The target was YdfH, a putative helix-turn-helix transcriptional regulator from Roseobacteraceae.

Target sequence: MSTSVDLVYEQVRQMAANFEFKPAERINESELSKRLGASRTPLREAMNRLTAEGLLVFEPGRGFFCQPLTPELVVHLYEVREALETAAIRAAVERASDDHIAAISEFLADTADRYADGTPTKEIVRLDEEFHLMIAELSSNPELVNMIKLTYERIRYVRWIAMRERIDITHSAHLHIFEALENRDAHAAEERMRTHIKTHNAEATEIVGKAYSNLYVPQH

Starting minibinder, 67 residues: MTLRELRRRLERFLRRLFGENEELREVVDVVNRTPASSLEEVRDQFINALLYLMVAFGDSFDIDFFR

This is the structural model for those sequences.
Amino acid sequence: MSTSVDLVYEQVRQMAANFEFKPAERINESELSKRLGASRTPLREAMNRLTAEGLLVFEPGRGFFCQPLTPELVVHLYEVREALETAAIRAAVERASDDHIAAISEFLADTADRYADGTPTKEIVRLDEEFHLMIAELSSNPELVNMIKLTYERIRYVRWIAMRERIDITHSAHLHIFEALENRDAHAAEERMRTHIKTHNAEATEIVGKAYSNLYVPQH
Amino acid sequence: MTLRELRRRLERFLRRLFGENEELREVVDVVNRTPASSLEEVRDQFINALLYLMVAFGDSFDIDFFR
């Protein structure tokens, strides 16, 4: 009973993060209530929490929608990502055990050959996400981890698209970051993480900018 | 330019990129039913439609279009 809101919240959050709601589509609360087996009250509470977190938006007179992306919002979310992940790796340098750092080394070794052109983009995105989240977990700060997860969920469309352009350099960038973490070099770890995220931000910004430009001026 | 004219132009642009298919039709139908009061709102709706379709088509979409 008391867990109904938390369960519904997680279910709707995953639907939003996994592209189950089409762009501009009003979320049908009656159908969602039936699908999830939840009454109106816990569903509304879950959706209000997701709105406060920026995954949904409520428009008076129109209802709930997934938060639309704009070029400006993408830039702002990547700035948030940079701030959070550089803070997370700094804390990881200070707080992580050698065993937990070694687990990341094993992950990188076990997944190296999957960063190849024949691997589906969704798997490469998942592996990239897991690397970053493993580092965030080593911060020992669950609030920081949750904020990073939410930021990833809000920009996952753009990350999917941008990752296709960076397959060839992603693993080497992760090894470069890991080296600084392994050496407990906080300044190098932050700088290498910052550079990695800025590279992805530049690609994401270029893609969204070109999409916007093409929608203003038709191509011949 | 009217909102209807812009929607037709943007719909044609998406058809050039993705071809005729059910996924494109469904997304365009949703966007066309969505209220908009400005050309900017229509463009924002179609940007999000474009991003969604790029992911939905996954590895089969030619990303070189943006180069």
């Amino acid at each position: 009973m008391s867990t109904s809101v938390d369960l519904v919240y997680e279910q709707v959050r995953q639907m939003a993060a996994n592209f189950e709601f089409k762009p501009a589509e009003r979320i049908n609360e009656s159908e969602l209530s039936k699908r999830l087996g939840a009454s109106r009250t816990p569903l509304r509470e879950a959706m209000n929490r997701l709105t406060a977190e920026g995954l949904l938006v409520f428009e008076p007179g129109r209802g709930f929608f997934c938060q639309p992306l704009t070029p400006e919002l993408v830039v702002h979310l990547y700035e948030v990502r940079e701030a959070l992940e550089t803070a997370a790796i700094r804390a990881a340098v200070e707080r992580a055990s050698d065993d937990h750092i070694a687990a990341i080394s094993e992950f990188l070794a076990d997944t190296a050959d999957r960063y190849a052109d024949g691997t589906p983009t969704k798997e490469i995105v998942r592996l990239d996400e897991e690397f970053h989240l493993m580092i965030a977990e080593l911060s020992s700060n669950p609030e920081l981890v949750n904020m990073i997860k939410l930021t990833y969920e809000r920009i996952r469309y753009v990350r999917w698209i941008a990752m296709r352009e960076r397959i060839d350099i992603t693993h080497s960038a992760h090894l470069h970051i890991f080296e600084a973490l392994e050496n407990r070099d906080a300044h190098a770890a932050e700088e290498r993480m910052r550079t990695h995220i800025k590279t992805h931000n530049a690609e994401a910004t270029e893609i969204v900018g070109k999409a916007y430009s093409n929608l203003y001026v038709p191509q011949h | 330019m009217t909102l209807r004219e812009l929607r037709r132009r943007l719909e044609r642009f998406l058809r050039r990129l993705f071809g005729e298919n059910e996924e494109l039709r469904e997304v365009v139908d949703v966007v066309n039913r969505t209220p908009a009061s400005s050309l900017e709102e229509v463009r924002d709706q179609f940007i999000n439609a474009l991003l969604y379709l790029m992911v939905a088509f996954g590895d089969s979409f030619d990303i070189d279009f943006f180069r």

The site on the target combined a hydrophobic helical patch (Y157, W160, I161), the C-terminal helix and tail (K210 to P218), and loops around K22, P68 and T121. It also included the charged target residues R62, R164 and E165. The binder met this surface with three helices and their adjoining loops. All structures and outcomes described here were computed, and none was confirmed by experiment. Mutations always refer to the binder.

## I47A

Binder I47, in the third helix, rested against target A211, Y212 and L215. Shortening it to alanine was predicted to improve binding, and the mutation was kept. A47 retained only Y212, while binder E41 gained a salt bridge to target R62 and binder Q45 reached target A24. The smaller side chain may have let the helix settle more favorably.

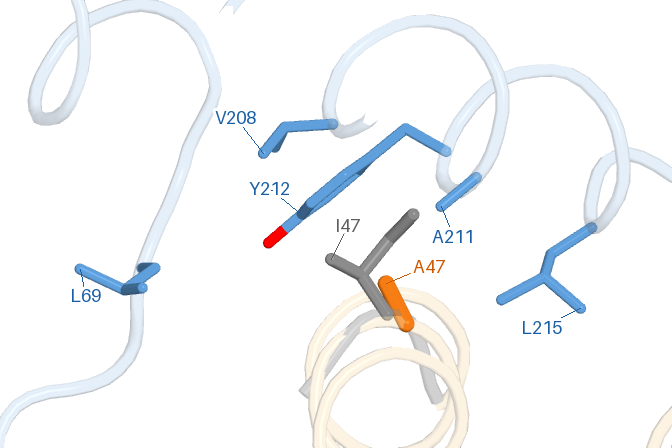
I47A beside target A211, Y212 and L215, with the old side chain gray, the new one orange and target residues blue. Only one of the repeated predictions is pictured each time, with dashes for its possible hydrogen bonds; a bond that most other predictions lack is treated as absent in the text.

## R9F/F46A

Binder R9, in the first helix, touched target V217, and F46, in the third, grazed target L215. The mutant was predicted to bind worse than the best design so far. Both replacements kept those contacts, so the interface offered little explanation. Removing the ring at position 46 may have weakened the binder's own core.

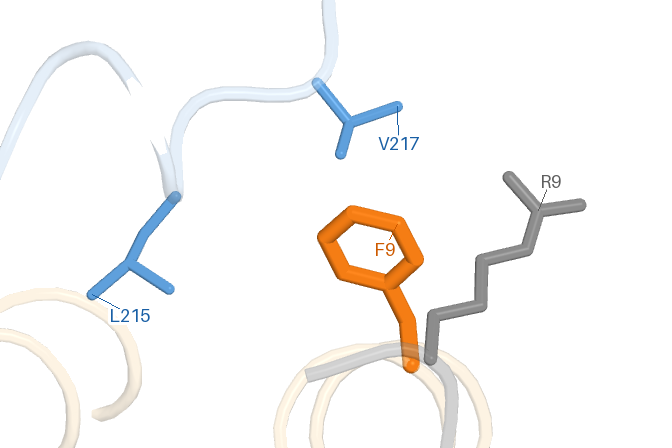
R9F with target L215 and V217.

## T34I/D59T

Both mutations fell in binder loops. T34 hydrogen-bonded to the backbone of target A24, while D59 touched target P120 and bonded to the backbone and side chain of target T121. The pair was expected to hurt. I34 stayed against A24 without the hydrogen bond, and T59 made no stable contact. Losing the carboxylate's hold on T121 was a plausible cause, though it was not isolated.

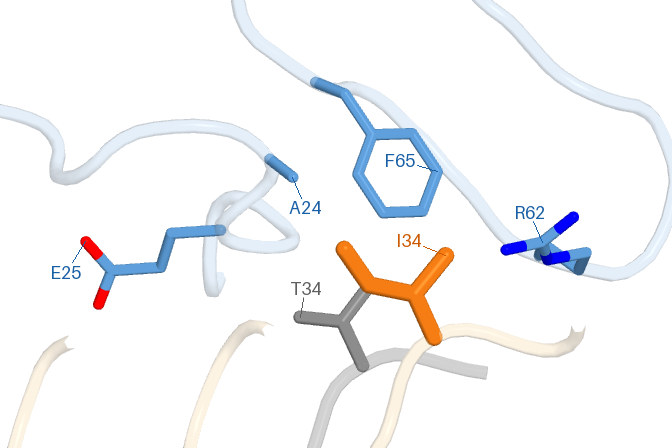
T34I among target A24, E25, R62 and F65.

## V27Q/V31M

In the binder's second helix, V27 lay against target K22 and V31 brushed target P23 and A24. Replacing both was predicted to impair binding. Q27 still met K22, but M31 had no steady partner, and binder V30 and T34 lost contacts with the same target loop. The longer side chains may have displaced this edge of the interface.

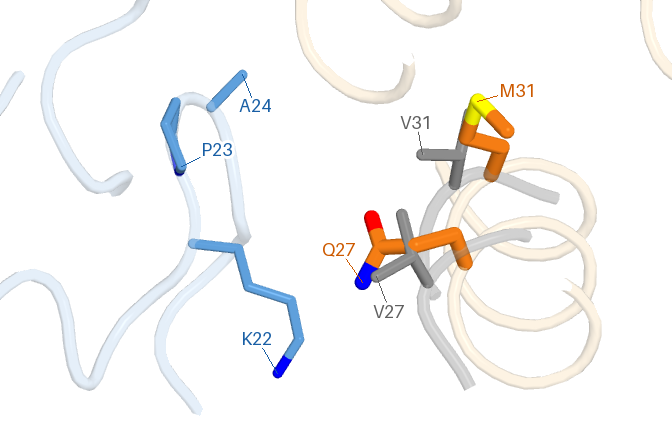
V27Q/V31M near target K22, P23 and A24.

## F66V

F66, in the binder's tail, lay across target K210 and A211, with a backbone hydrogen bond to K210. Valine left predicted binding essentially unchanged and was not adopted. V66 touched target I207 instead, so one hydrophobic contact may have compensated for another.

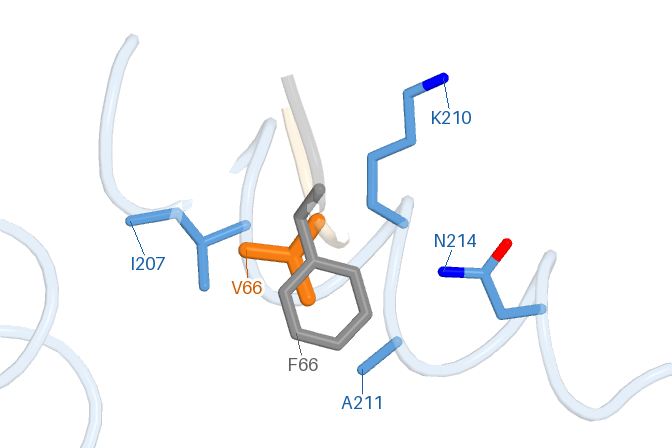
F66V with target I207, K210, A211 and N214.

## L10Y/F13Y

In the binder's first helix, L10 contacted target L215, and F13 contacted target N214 and L215. The double tyrosine mutant was predicted to bind better and became the best design so far. With that packing preserved, Y10 added hydrogen bonds to the backbone of target L215 and Y216, and Y13 bonded to N214. Tyrosine probably suited this stretch, where polar groups adjoin a hydrophobic side chain, although neither mutation was tested alone.

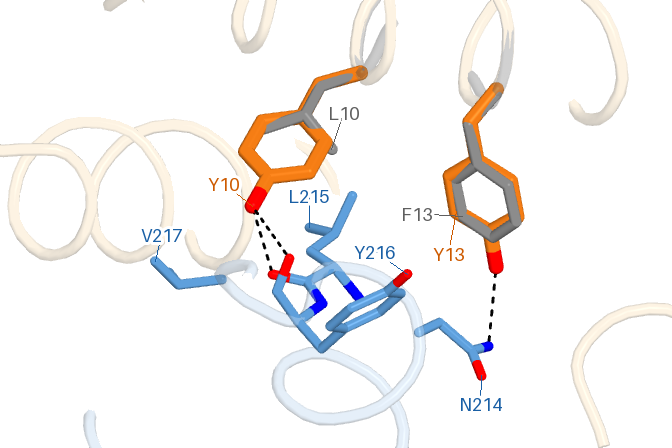
L10Y/F13Y along target N214 to V217.

## D44L/F65V

Binder D44, in the third helix, sat against target Y212, whereas binder F65, in the tail, had no stable target contact. Together the mutations were expected to help, and both were carried forward. L44 met target P68, V65 remained unengaged, and binder R43 gained hydrogen bonds to the backbone of target Y212 and L215. Leucine may have suited these nonpolar surroundings better than a carboxylate, but an indirect contribution from V65 remained possible.

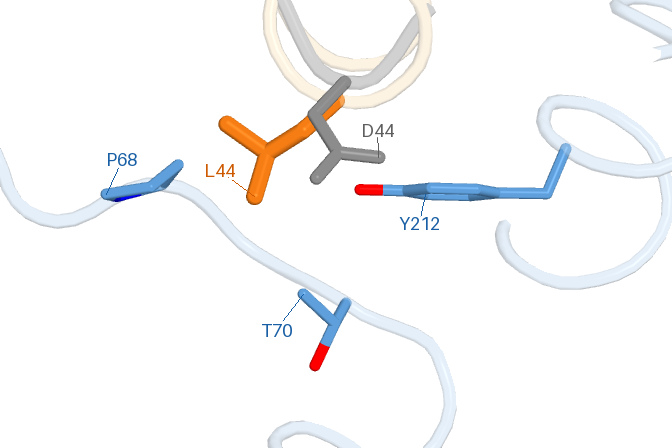
D44L among target P68, T70 and Y212.

## V30R/Q45I

Binder V30, in the second helix, touched target E25, and Q45, in the third, touched target A24. This mutant was predicted to bind worse. R30 reached target K22 and E25 without forming a salt bridge, I45 only skimmed A24, and binder V27 lost K22. Either a positive charge beside the lysine or poorer packing at position 45 could have been responsible.

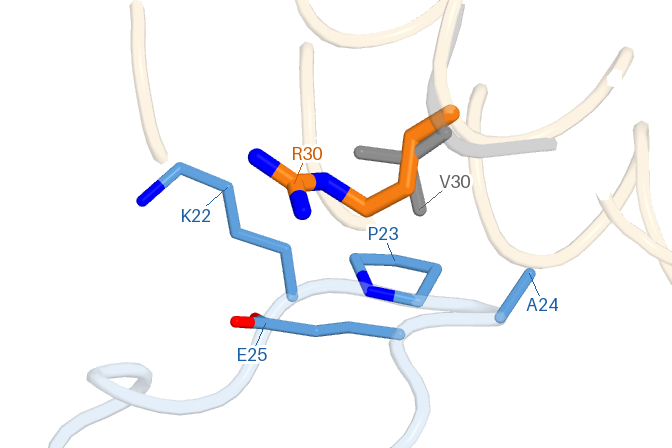
V30R facing target K22 to E25.

## D59E

The binder's loop residue D59 held target T121 through hydrogen bonds. Lengthening it to glutamate made no appreciable difference to predicted binding, so aspartate stayed. E59 preserved those bonds, touched target P120 and formed a salt bridge with target R164. A carboxylate within reach of T121 appeared sufficient, since the extra contacts brought no evident benefit.

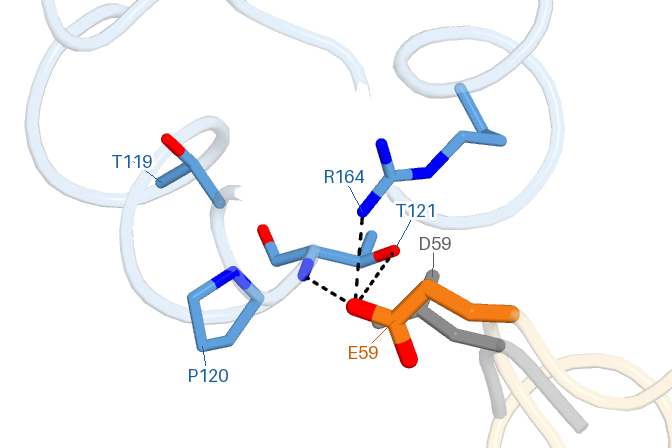
D59E with target T119, P120, T121 and R164.

## Q45L/F66L

Binder Q45 contacted target A24, while F66 covered target K210 and A211 and bonded through its backbone to target N214. The two leucines were predicted to impair binding. L45 scarcely reached A24, L66 kept only the backbone bond, and the salt bridge from binder E41 to target R62 disappeared. As with Q45I, a nonpolar replacement had loosened the contact with A24, suggesting a preference for glutamine.

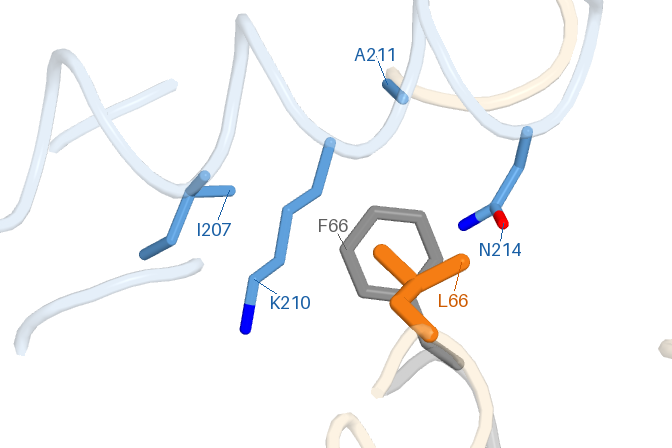
F66L beside target I207, K210, A211 and N214.

## Y10F/F66L

This mutant paired the same tail mutation with removal of the hydroxyl from binder Y10, which bonded to the backbone of target L215 and Y216. Predicted binding was about the same, and neither mutation was kept. F10 lost the hydrogen bonds but still lay against both residues, and L66 again made only its backbone bond. Unless opposing effects cancelled, the hydroxyl was dispensable, and Q45L was the likelier liability in the preceding mutant.

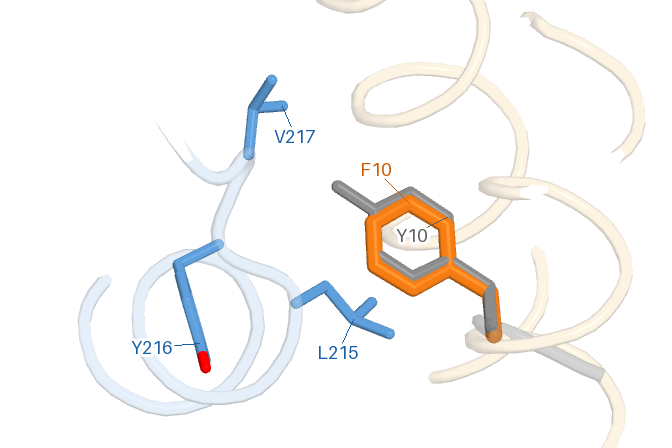
Y10F next to target L215, Y216 and V217.

## A49F/M54N

In the binder's third helix, A49 lightly touched target P23 and M54 rested on target I161. The mutant was predicted to bind far worse. F49 pressed against target K22, while binder V27 and T34 lost their contacts with that loop. N54 kept I161 and gained hydrogen bonds to target R164. The bulky ring may have pushed the loop away, or asparagine may have been too polar beside I161; the two effects could not be separated.

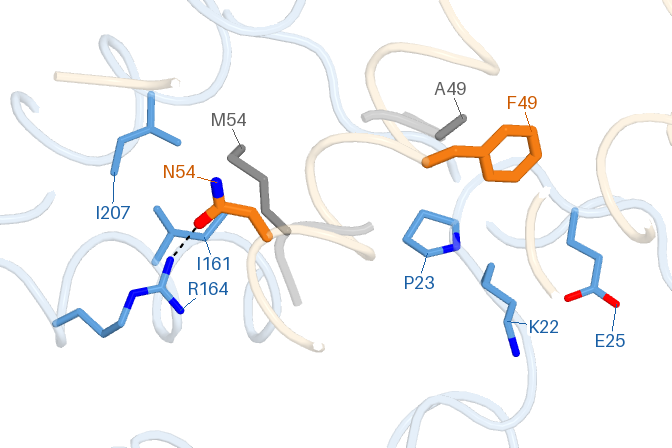
A49F/M54N with target K22, P23, I161 and R164.

## E41D/F66V

Binder E41, in the third helix, formed a salt bridge with target R62, and F66 lay over target K210 and A211. Shortening both was expected to hurt. D41 had no stable contact, whereas V66 retained K210 and the backbone bond to target N214. Because F66V alone had been neutral in an earlier background, the likelier cause was that aspartate could not reach R62.

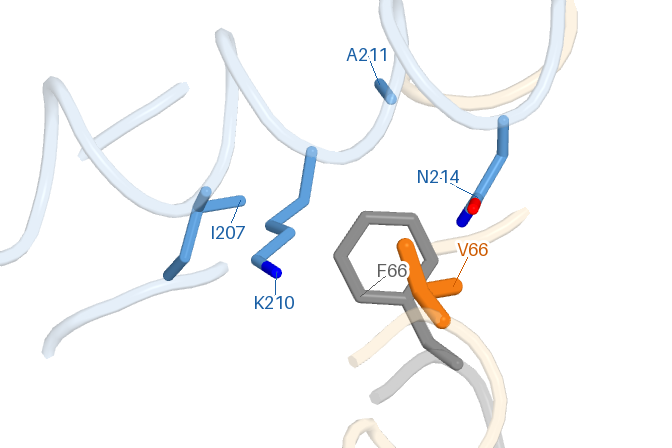
F66V near target I207, K210, A211 and N214.

## T34A/V55A

Binder T34 hydrogen-bonded to the backbone of target A24, and V55, in the third helix, sat among target F19, Y157, W160 and I161. The two alanines were predicted to improve binding and were retained. A34 only grazed A24 and A55 kept Y157 and I161, while binder L51 gained target V208 and A211. Reduced bulk may have allowed closer seating, though neither mutation could be credited alone. The T34 hydrogen bond was evidently not essential.

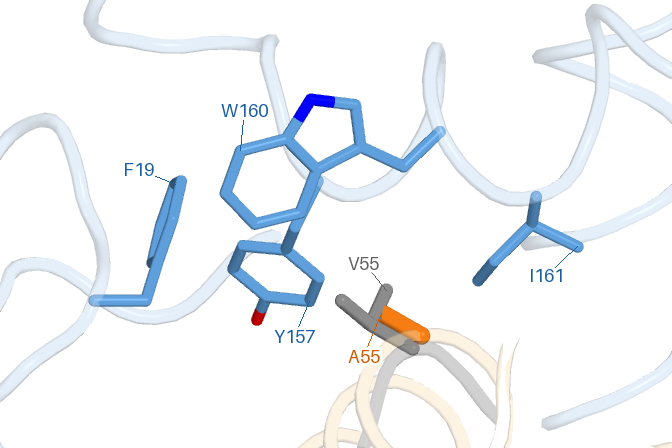
V55A among target F19, Y157, W160 and I161.

## E41H/L50S

Binder E41 paired with target R62 but also lay near the like charge of target E59, and L50, in the same helix, contacted target A211 and L215. These mutations were predicted to impair binding. H41 found no steady partner, and S50 made only slight contact with A211. Losing the salt bridge and hydrophobic packing probably outweighed any relief of repulsion.

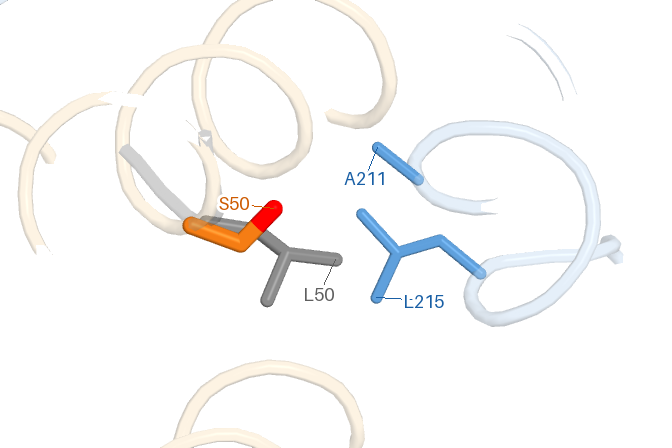
L50S with target A211 and L215.

## P35E/S37K

In the loop before the binder's third helix, P35 leaned on target R62 and S37 brushed it. The mutant was predicted to bind about as well as the best design so far and was not adopted. E35 added a salt bridge to R62, and K37 made no lasting contact. With binder E41 already paired to that arginine, another acid may have added little.

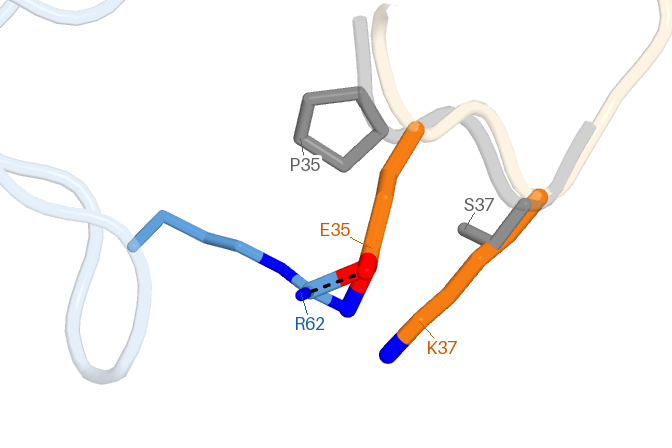
P35E/S37K beside target R62.

## The resulting design

The best design overall carried L10Y/F13Y/T34A/D44L/I47A/V55A/F65V. It was predicted to bind far better than the starting design, and its interface was modelled with confidence.

Final sequence: MTLRELRRRYERYLRRLFGENEELREVVDVVNRAPASSLEEVRLQFANALLYLMAAFGDSFDIDVFR

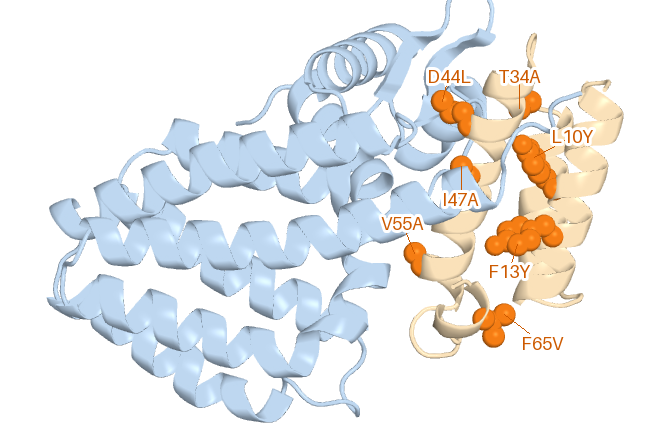
The final complex, with the target pale blue, the binder pale orange and side chains that differ from the start as orange spheres.

The predictions favored a third helix that combined larger hydrophobic residues with small ones. Binder L44, L50, L51 and M54 together covered target P68, Y157, I161, V208, A211 and L215, with alanine at positions 47 and 55. Of the retained mutations, only I47A was shown to help on its own. Aromatic residues at binder positions 10 and 13 suited target N214 to Y216, although the hydroxyl at 10 appeared optional.

Polar anchors accompanied this packing. The favored binder had glutamate at 41 for target R62, glutamine at 45 beside target A24, and either acidic residue at 59 for target T121. Binder R43 and N48 also supplied hydrogen bonds but were never varied, while position 66 appeared to tolerate smaller hydrophobic residues.

On the evidence of paired mutations, the predictions argued against removing the anchors at 41, 45 and 59, placing small polar residues at 50 or 54, and adding bulk opposite the target's K22 to E25 loop.